# Changing a nanobody against an N-acetyltransferase

The target is an N-acetyltransferase from Tissierellia bacterium.

Target sequence: MKFVRGNYCIYVGYHESDNQAAIRYRDYKDGVKEVYDTVVKSQLSGQGIGKKLVAEMADLARDEGFKIYPTCPYAGKVMLGNPEYEDVLYLG

Starting nanobody, numbered sequentially along the chain: QVQLVESGGGLVQAGGSLRLSCAASGITLSDYIVAWYRQDPGKQRALVARIFTNGYTKYDDSVKGRFTISRDNAKNTVHLQMNSLKPEDTAVYYCNALLVPRRANYWGQGTQVTVSS

The predicted pose of the binder on its target:
């Protein structure tokens, strides 16, 4: 399974606008990106792809030096209260 | 309407204990990340302790081993047990409740803690 870093997203599939799974973010404030959407289409459900997208998003944040504001309910559930992600969290 | 009301502050001698309470109305605190912050005159609020919805807790290094944050979901309250108090713990303490997906962020009015030497 290949995760591709697109423009304001990380996705699995053909293109950033045509894919089976994606995590999407936007600029929120200086040094902070808001993760507002995490979608895994039913063809890929049950394979842990959502958790892997969040892990990839966290690695992007580490690589580029920003914090994640996880307002998407899925991303919030994976990241909040998880020590693995404390280094990249912005809580608001 | 949402309210957070802190209580349990006051004057205590060094080495003593206090138990702060944050009672909520208008929200169910078990759905919220809850934190205690402190504020010194002329400074920004600083995190003291936080409890996540899954029970994970985080403490400022200066209070580890002395302070404990806990939930009482039946009473819709969160507490800060403050033991081995020091004069440098003197501050106004605030309760904060945060629900990230809804960007809800509520603050109480604060409670004064004064620790005399």

Every structure and binding outcome here comes from computation, not measurement.

## Step 1: K58N

With K58N in the binder, predicted binding drops sharply against the reference, the best design so far, which here is the starting nanobody. K58, in CDR2, only grazes target E86, yet the variant has no reliable pose. Losing a positive charge near that carboxylate may matter more than the light contact suggests.

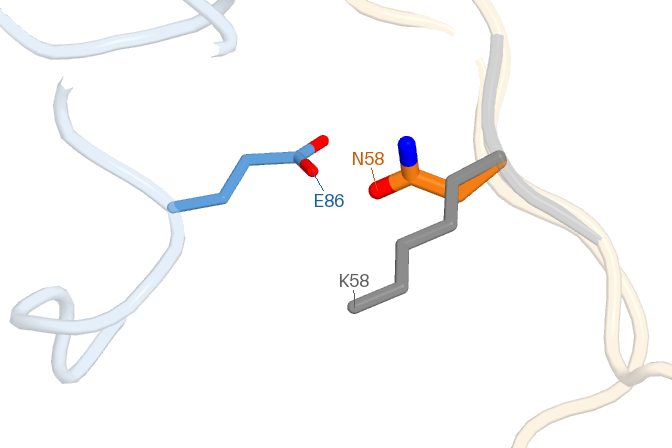
K58N is overlaid on the earlier pose near target E86, with the old side chain gray, the new one orange and target residues blue. These views use one predicted model apiece and draw its polar contacts as dashes; the description keeps to bonds found in a majority of the models.

## Step 2: F52Y, L99I, P101S and R102L

Predicted binding by this variant surpasses that of the reference. In CDR2, Y52 keeps the ring contacts with target L80, G81 and L91 and adds a hydrogen bond to target E86, while binder Y56 loses its own bond to that residue. In CDR3, S101 touches target P73 as proline did, and positions 99 and 102 make no lasting contact. The new hydroxyl is a plausible cause, but this step does not isolate it. All four changes carry forward.

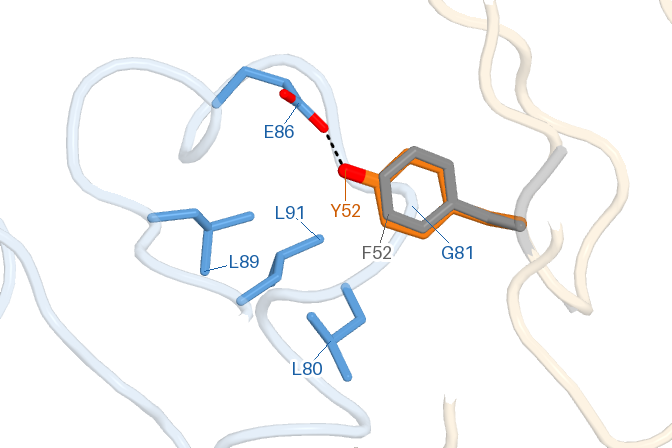
F52Y is shown with target L80, G81, E86 and L91.

## Step 3: I33T, Y52R, V100R and R103N

The modelled grip of this variant loosens greatly, and no dependable pose emerges. In the reference, I33 in CDR1 meets target L80, and V100 in CDR3 nestles against target Y69, P70, T71 and L80. Polar or charged replacements probably suit these largely nonpolar contacts poorly. The Y52 ring and the R103 salt bridge to target E34 also go, so no single change can be blamed.

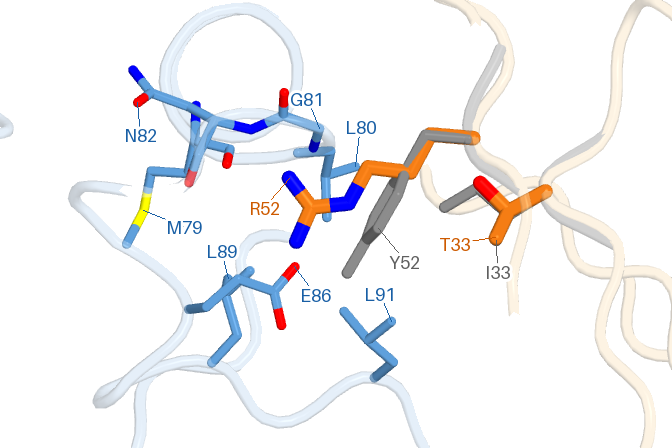
Y52R and I33T are overlaid on the earlier pose near target L80, G81, E86 and L91.

## Step 4: Y52S and L98Y

For this variant, the predicted strength of binding shrinks markedly, and its placement is uncertain. Serine keeps a hydroxyl but is probably too short to reach target E86 or cover target L80. Tyrosine also adds bulk in CDR3, where L98 rested against target L91. Either change could be responsible.

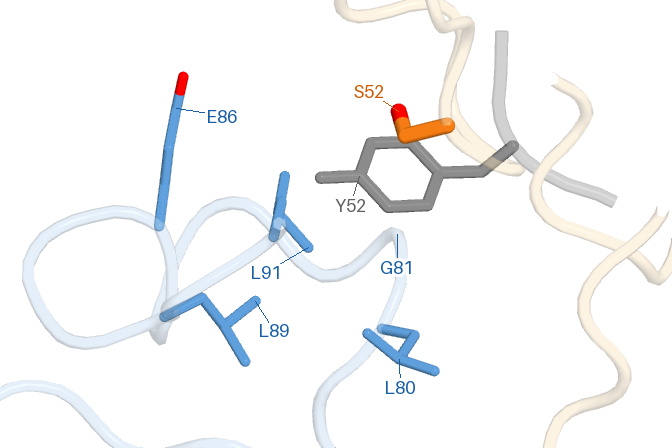
Y52S is shown with target L80, G81, E86 and L91.

## Step 5: R50M, Y52D, Y56N and R103Y

Set against the reference, this variant is predicted to bind far worse, with no convincing pose. CDR2 gives up R50, which touched target L91, and the rings that covered target L80, G81 and P83. D52 may also be repelled by target E86. These losses obscure any effect of R103Y in CDR3.

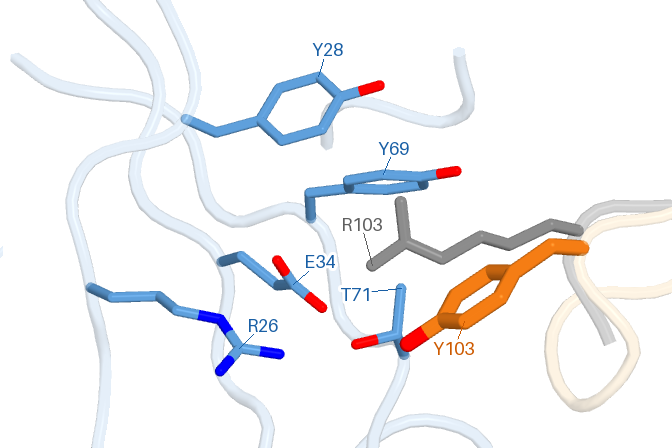
R103Y is overlaid on the earlier pose near target R26, E34, Y69 and T71.

## Step 6: Y52I and N54Y

With Y52I and N54Y, modelled binding drops steeply, and the pose becomes unreliable. Isoleucine cannot make the Y52 hydrogen bond to target E86. Tyrosine replaces the small amide of N54, in CDR2, which bonded to the backbone of target G81. Both losses may contribute.

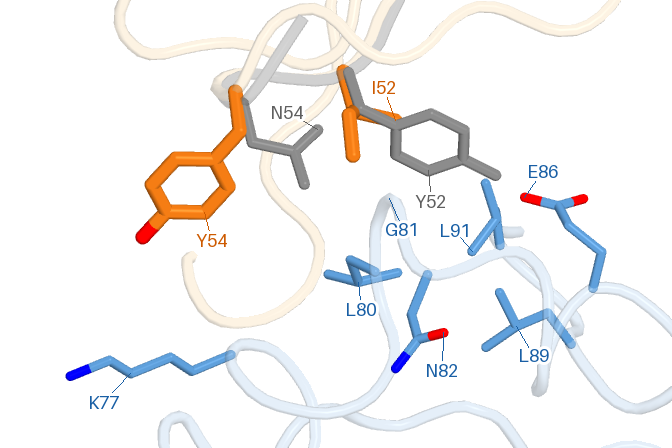
Y52I and N54Y are overlaid on the earlier pose near target L80, G81 and E86.

## Step 7: L98F

Predicted binding by the L98F variant trails far behind that of the reference. Phenylalanine still touches target L91, as leucine did, so the contacts do not explain the loss. A rigid aromatic ring may fit this space poorly, which would agree with step 4.

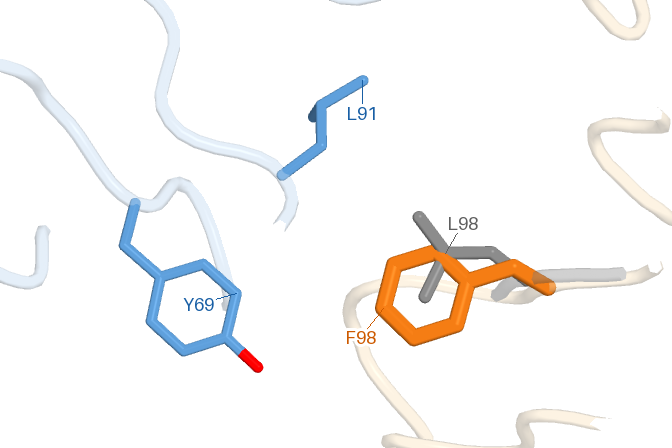
L98F is shown with target Y69 and L91.

## Step 8: L98N

The predicted grip of the L98N variant tightens. Asparagine trades a nonpolar contact with target L91 for a hydrogen bond to its backbone. Elsewhere, binder I33 reaches target L91, while binder R50 forms a salt bridge with target E86 and binder K58 settles against it. A hydrophobic residue still offers polar backbone atoms, and a compact amide appears well placed to use them. L98N joins the reference.

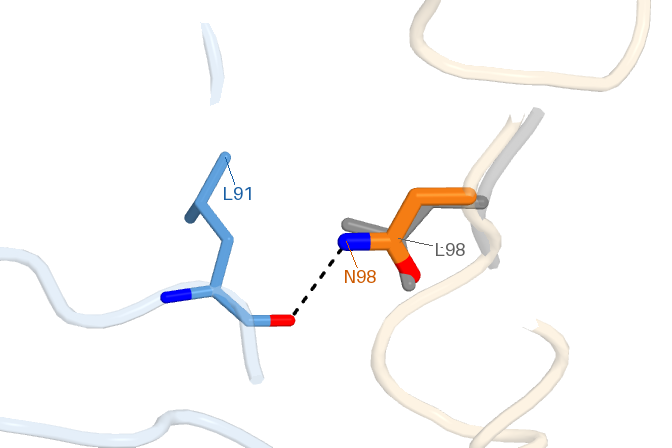
L98N is shown with target L91.

## Step 9: I33V, Y56F, N98T and R103T

For this variant, the computed strength of binding shrinks greatly, leaving no trustworthy pose. Valine shortens the side chain touching target L80 and L91, and phenylalanine removes a hydroxyl near target P83. The threonines replace the amide bonded to target L91 and the charge paired with target E34. Their separate costs are unknown.

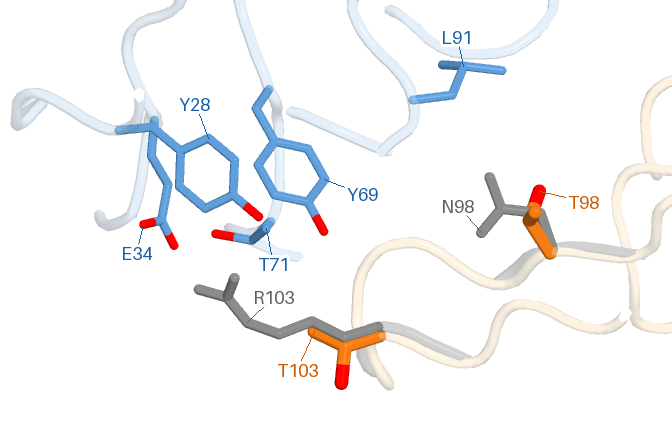
R103T and N98T are overlaid on the earlier pose near target E34, Y69, T71 and L91.

## Step 10: I33L, Y52F, Y56H and N98D

This variant is predicted to bind far worse than the reference and finds no settled pose. The changes look conservative, but F52 cannot hydrogen bond to target E86, and charged D98 cannot donate a hydrogen bond as N98 can. L33 and H56 also reshape the surfaces that met target L80 and P83. Similar size evidently does not guarantee similar behavior.

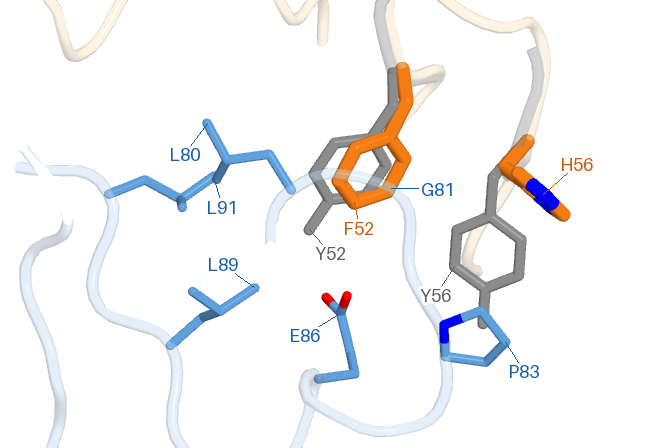
Y52F and Y56H are overlaid on the earlier pose near target L80, G81, P83 and E86.

## Step 11: N54S and Y56Q

With N54S and Y56Q, predicted binding drops heavily, and the pose is in doubt. Serine may be too short to reach the backbone of target G81, and glutamine lacks the flat ring that lay across target G81 and P83. Staying polar seems insufficient for this pair.

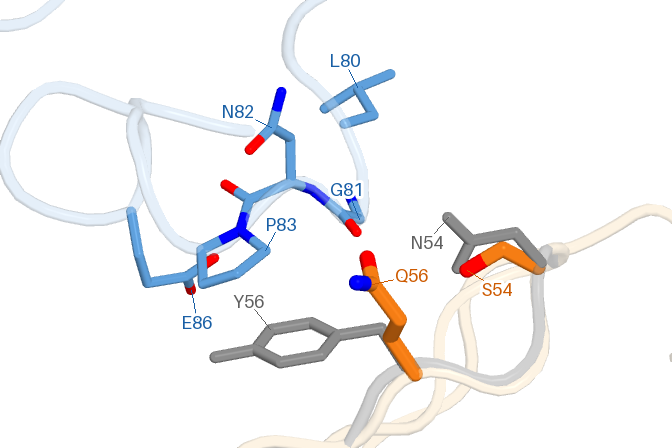
Y56Q and N54S are overlaid on the earlier pose near target G81, P83 and E86.

## Step 12: Y52F, N98L, S101P and L102R

Modelled binding by this variant, which restores four starting residues, falls well behind that of the reference. F52 and L98 keep nonpolar contacts but lose the hydrogen bonds to target E86 and L91. Binder Y56 bonds to target E86 again, but the contacts gained elsewhere in step 8 vanish. Position 101 still only brushes target T71, and 102 stays clear, so the lost polar contacts are the likelier cause.

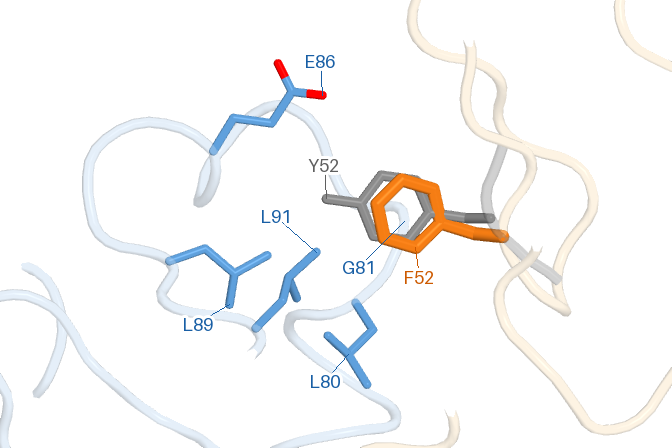
Y52F is shown with target L80, G81, E86 and L91.

## Step 13: Y52F

The predicted grip of the Y52F variant loosens greatly, and no reliable pose remains. Only the hydroxyl that bonded to target E86 is removed. This isolates its importance in the current reference and supports the reading of step 2.

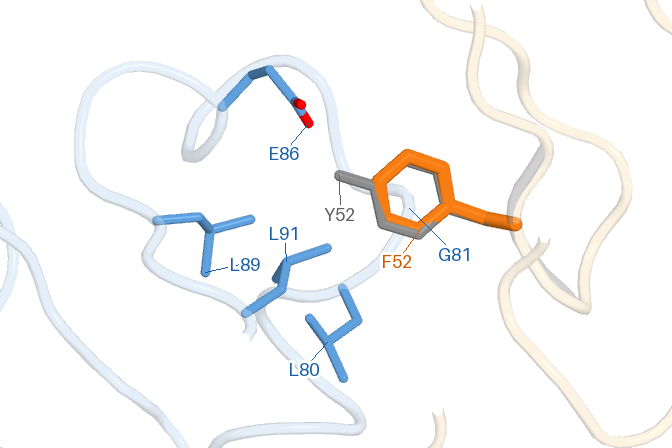
Y52F is overlaid on the earlier pose near target L80, G81, E86 and L91.

## Step 14: V34T, Y52F, T53P and N98L

For this variant, the predicted strength of binding shrinks. Binder positions 34 (CDR1) and 53 (CDR2) make no lasting contact before or after. As in step 12, F52 and L98 give up their hydrogen bonds, binder Y56 bonds to target E86, and the R50 salt bridge disappears. The loss is milder than with Y52F alone, for reasons the contacts leave unclear.

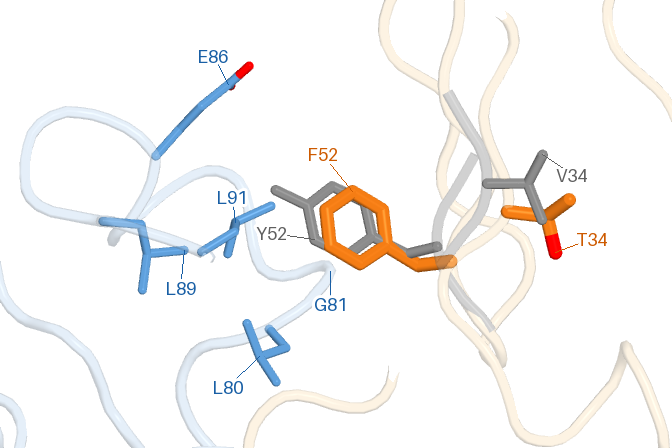
Y52F and V34T are shown with target L80, G81, E86 and L91.

## Step 15: N54I

The N54I variant is predicted to bind far worse than the reference and lacks a credible pose. Isoleucine is close to asparagine in size, but its branched, nonpolar side chain cannot hydrogen bond to the backbone of target G81. The amide probably anchors CDR2 here, consistent with steps 6 and 11.

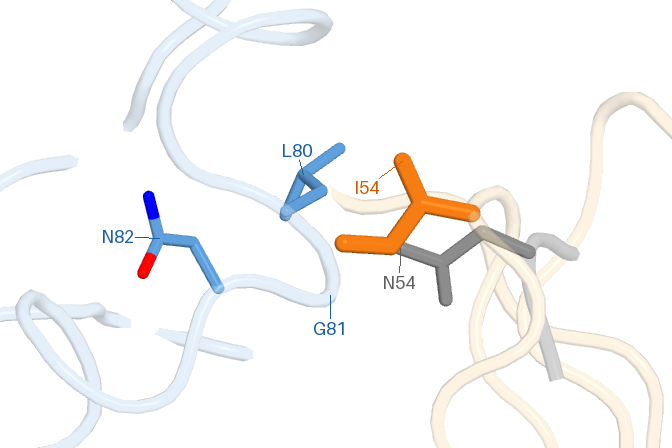
N54I is shown with target L80, G81 and N82.

## Step 16: I99L and R103Y

With I99L and R103Y, predicted binding rises. R103 paired with target E34 but sat near the like charge of target R26. Neutral Y103 hydrogen bonds to target E34 and lies against it and target Y69 and T71. The gain comes although binder I33 leaves target L91, the R50 salt bridge breaks, and Y52 no longer rests on target E86. Position 99 still makes no lasting contact, so R103Y is the likelier cause, though it is not isolated. Both changes carry forward.

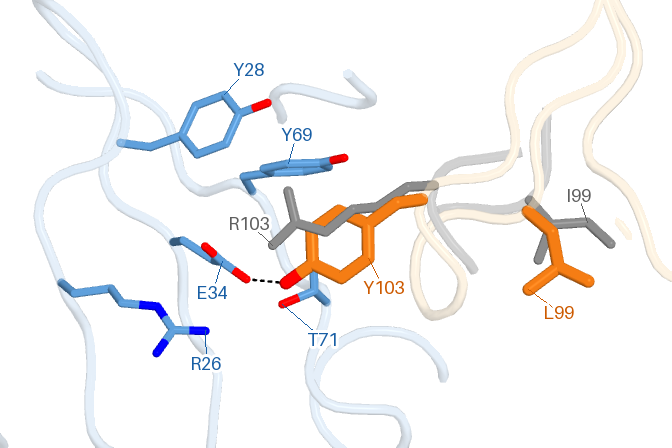
R103Y and I99L are shown with target R26, E34, Y69 and T71.

## Step 17: K58E and N98F

Predicted binding by this variant trails far behind that of the reference, with no dependable pose. K58 now forms a salt bridge with target E86, which glutamate would probably turn into repulsion. F98 removes the hydrogen bond to the backbone of target L91. Steps 1 and 7 suggest that either change could be costly.

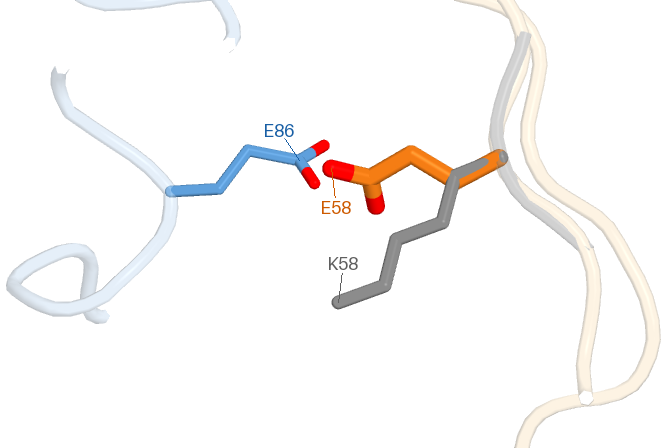
K58E is overlaid on the earlier pose near target E86.

## The resulting design

The best design comes from step 16. It differs from the start by F52Y, L98N, P101S, R102L and R103Y, and is predicted to bind far better, with a confidently modelled interface.

Final sequence: QVQLVESGGGLVQAGGSLRLSCAASGITLSDYIVAWYRQDPGKQRALVARIYTNGYTKYDDSVKGRFTISRDNAKNTVHLQMNSLKPEDTAVYYCNANLVSLYANYWGQGTQVTVSS

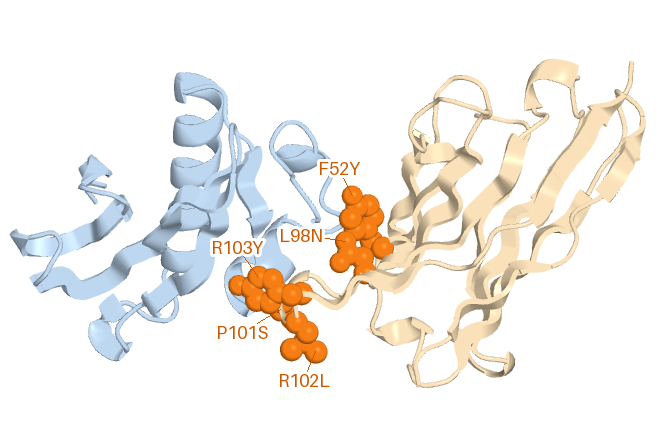
The whole final complex shows the target pale blue, the binder pale orange and the side chains that differ from the start as orange spheres.

## What this target wants from a binder

The predictions favor nonpolar contact around target L80 and L91, bordered by well-placed polar groups. Binder I33 and V100 supply hydrophobic surface, and R50 lies against target L91. Asparagine is favored at binder positions 54 and 98, where it bonds to the backbone of target G81 and L91.

Tyrosine is favored at binder position 52, over target L80 and G81, although its hydrogen bond to target E86 is not evident in the final model. Binder Y56 covers target G81 and P83, and K58 offers target E86 a positive charge. At binder position 103, tyrosine appears to suit target E34, Y69 and T71 without placing a like charge beside target R26.

The predictions argue against aromatic bulk at binder position 98, against losing the hydroxyl at 52 or the amide at 54, and against replacing the lysine at 58. Acidic side chains near target E86 also look unfavorable. That inference, like the preferences at binder positions 33, 50, 56, 100 and 103, rests on combined changes and is less certain.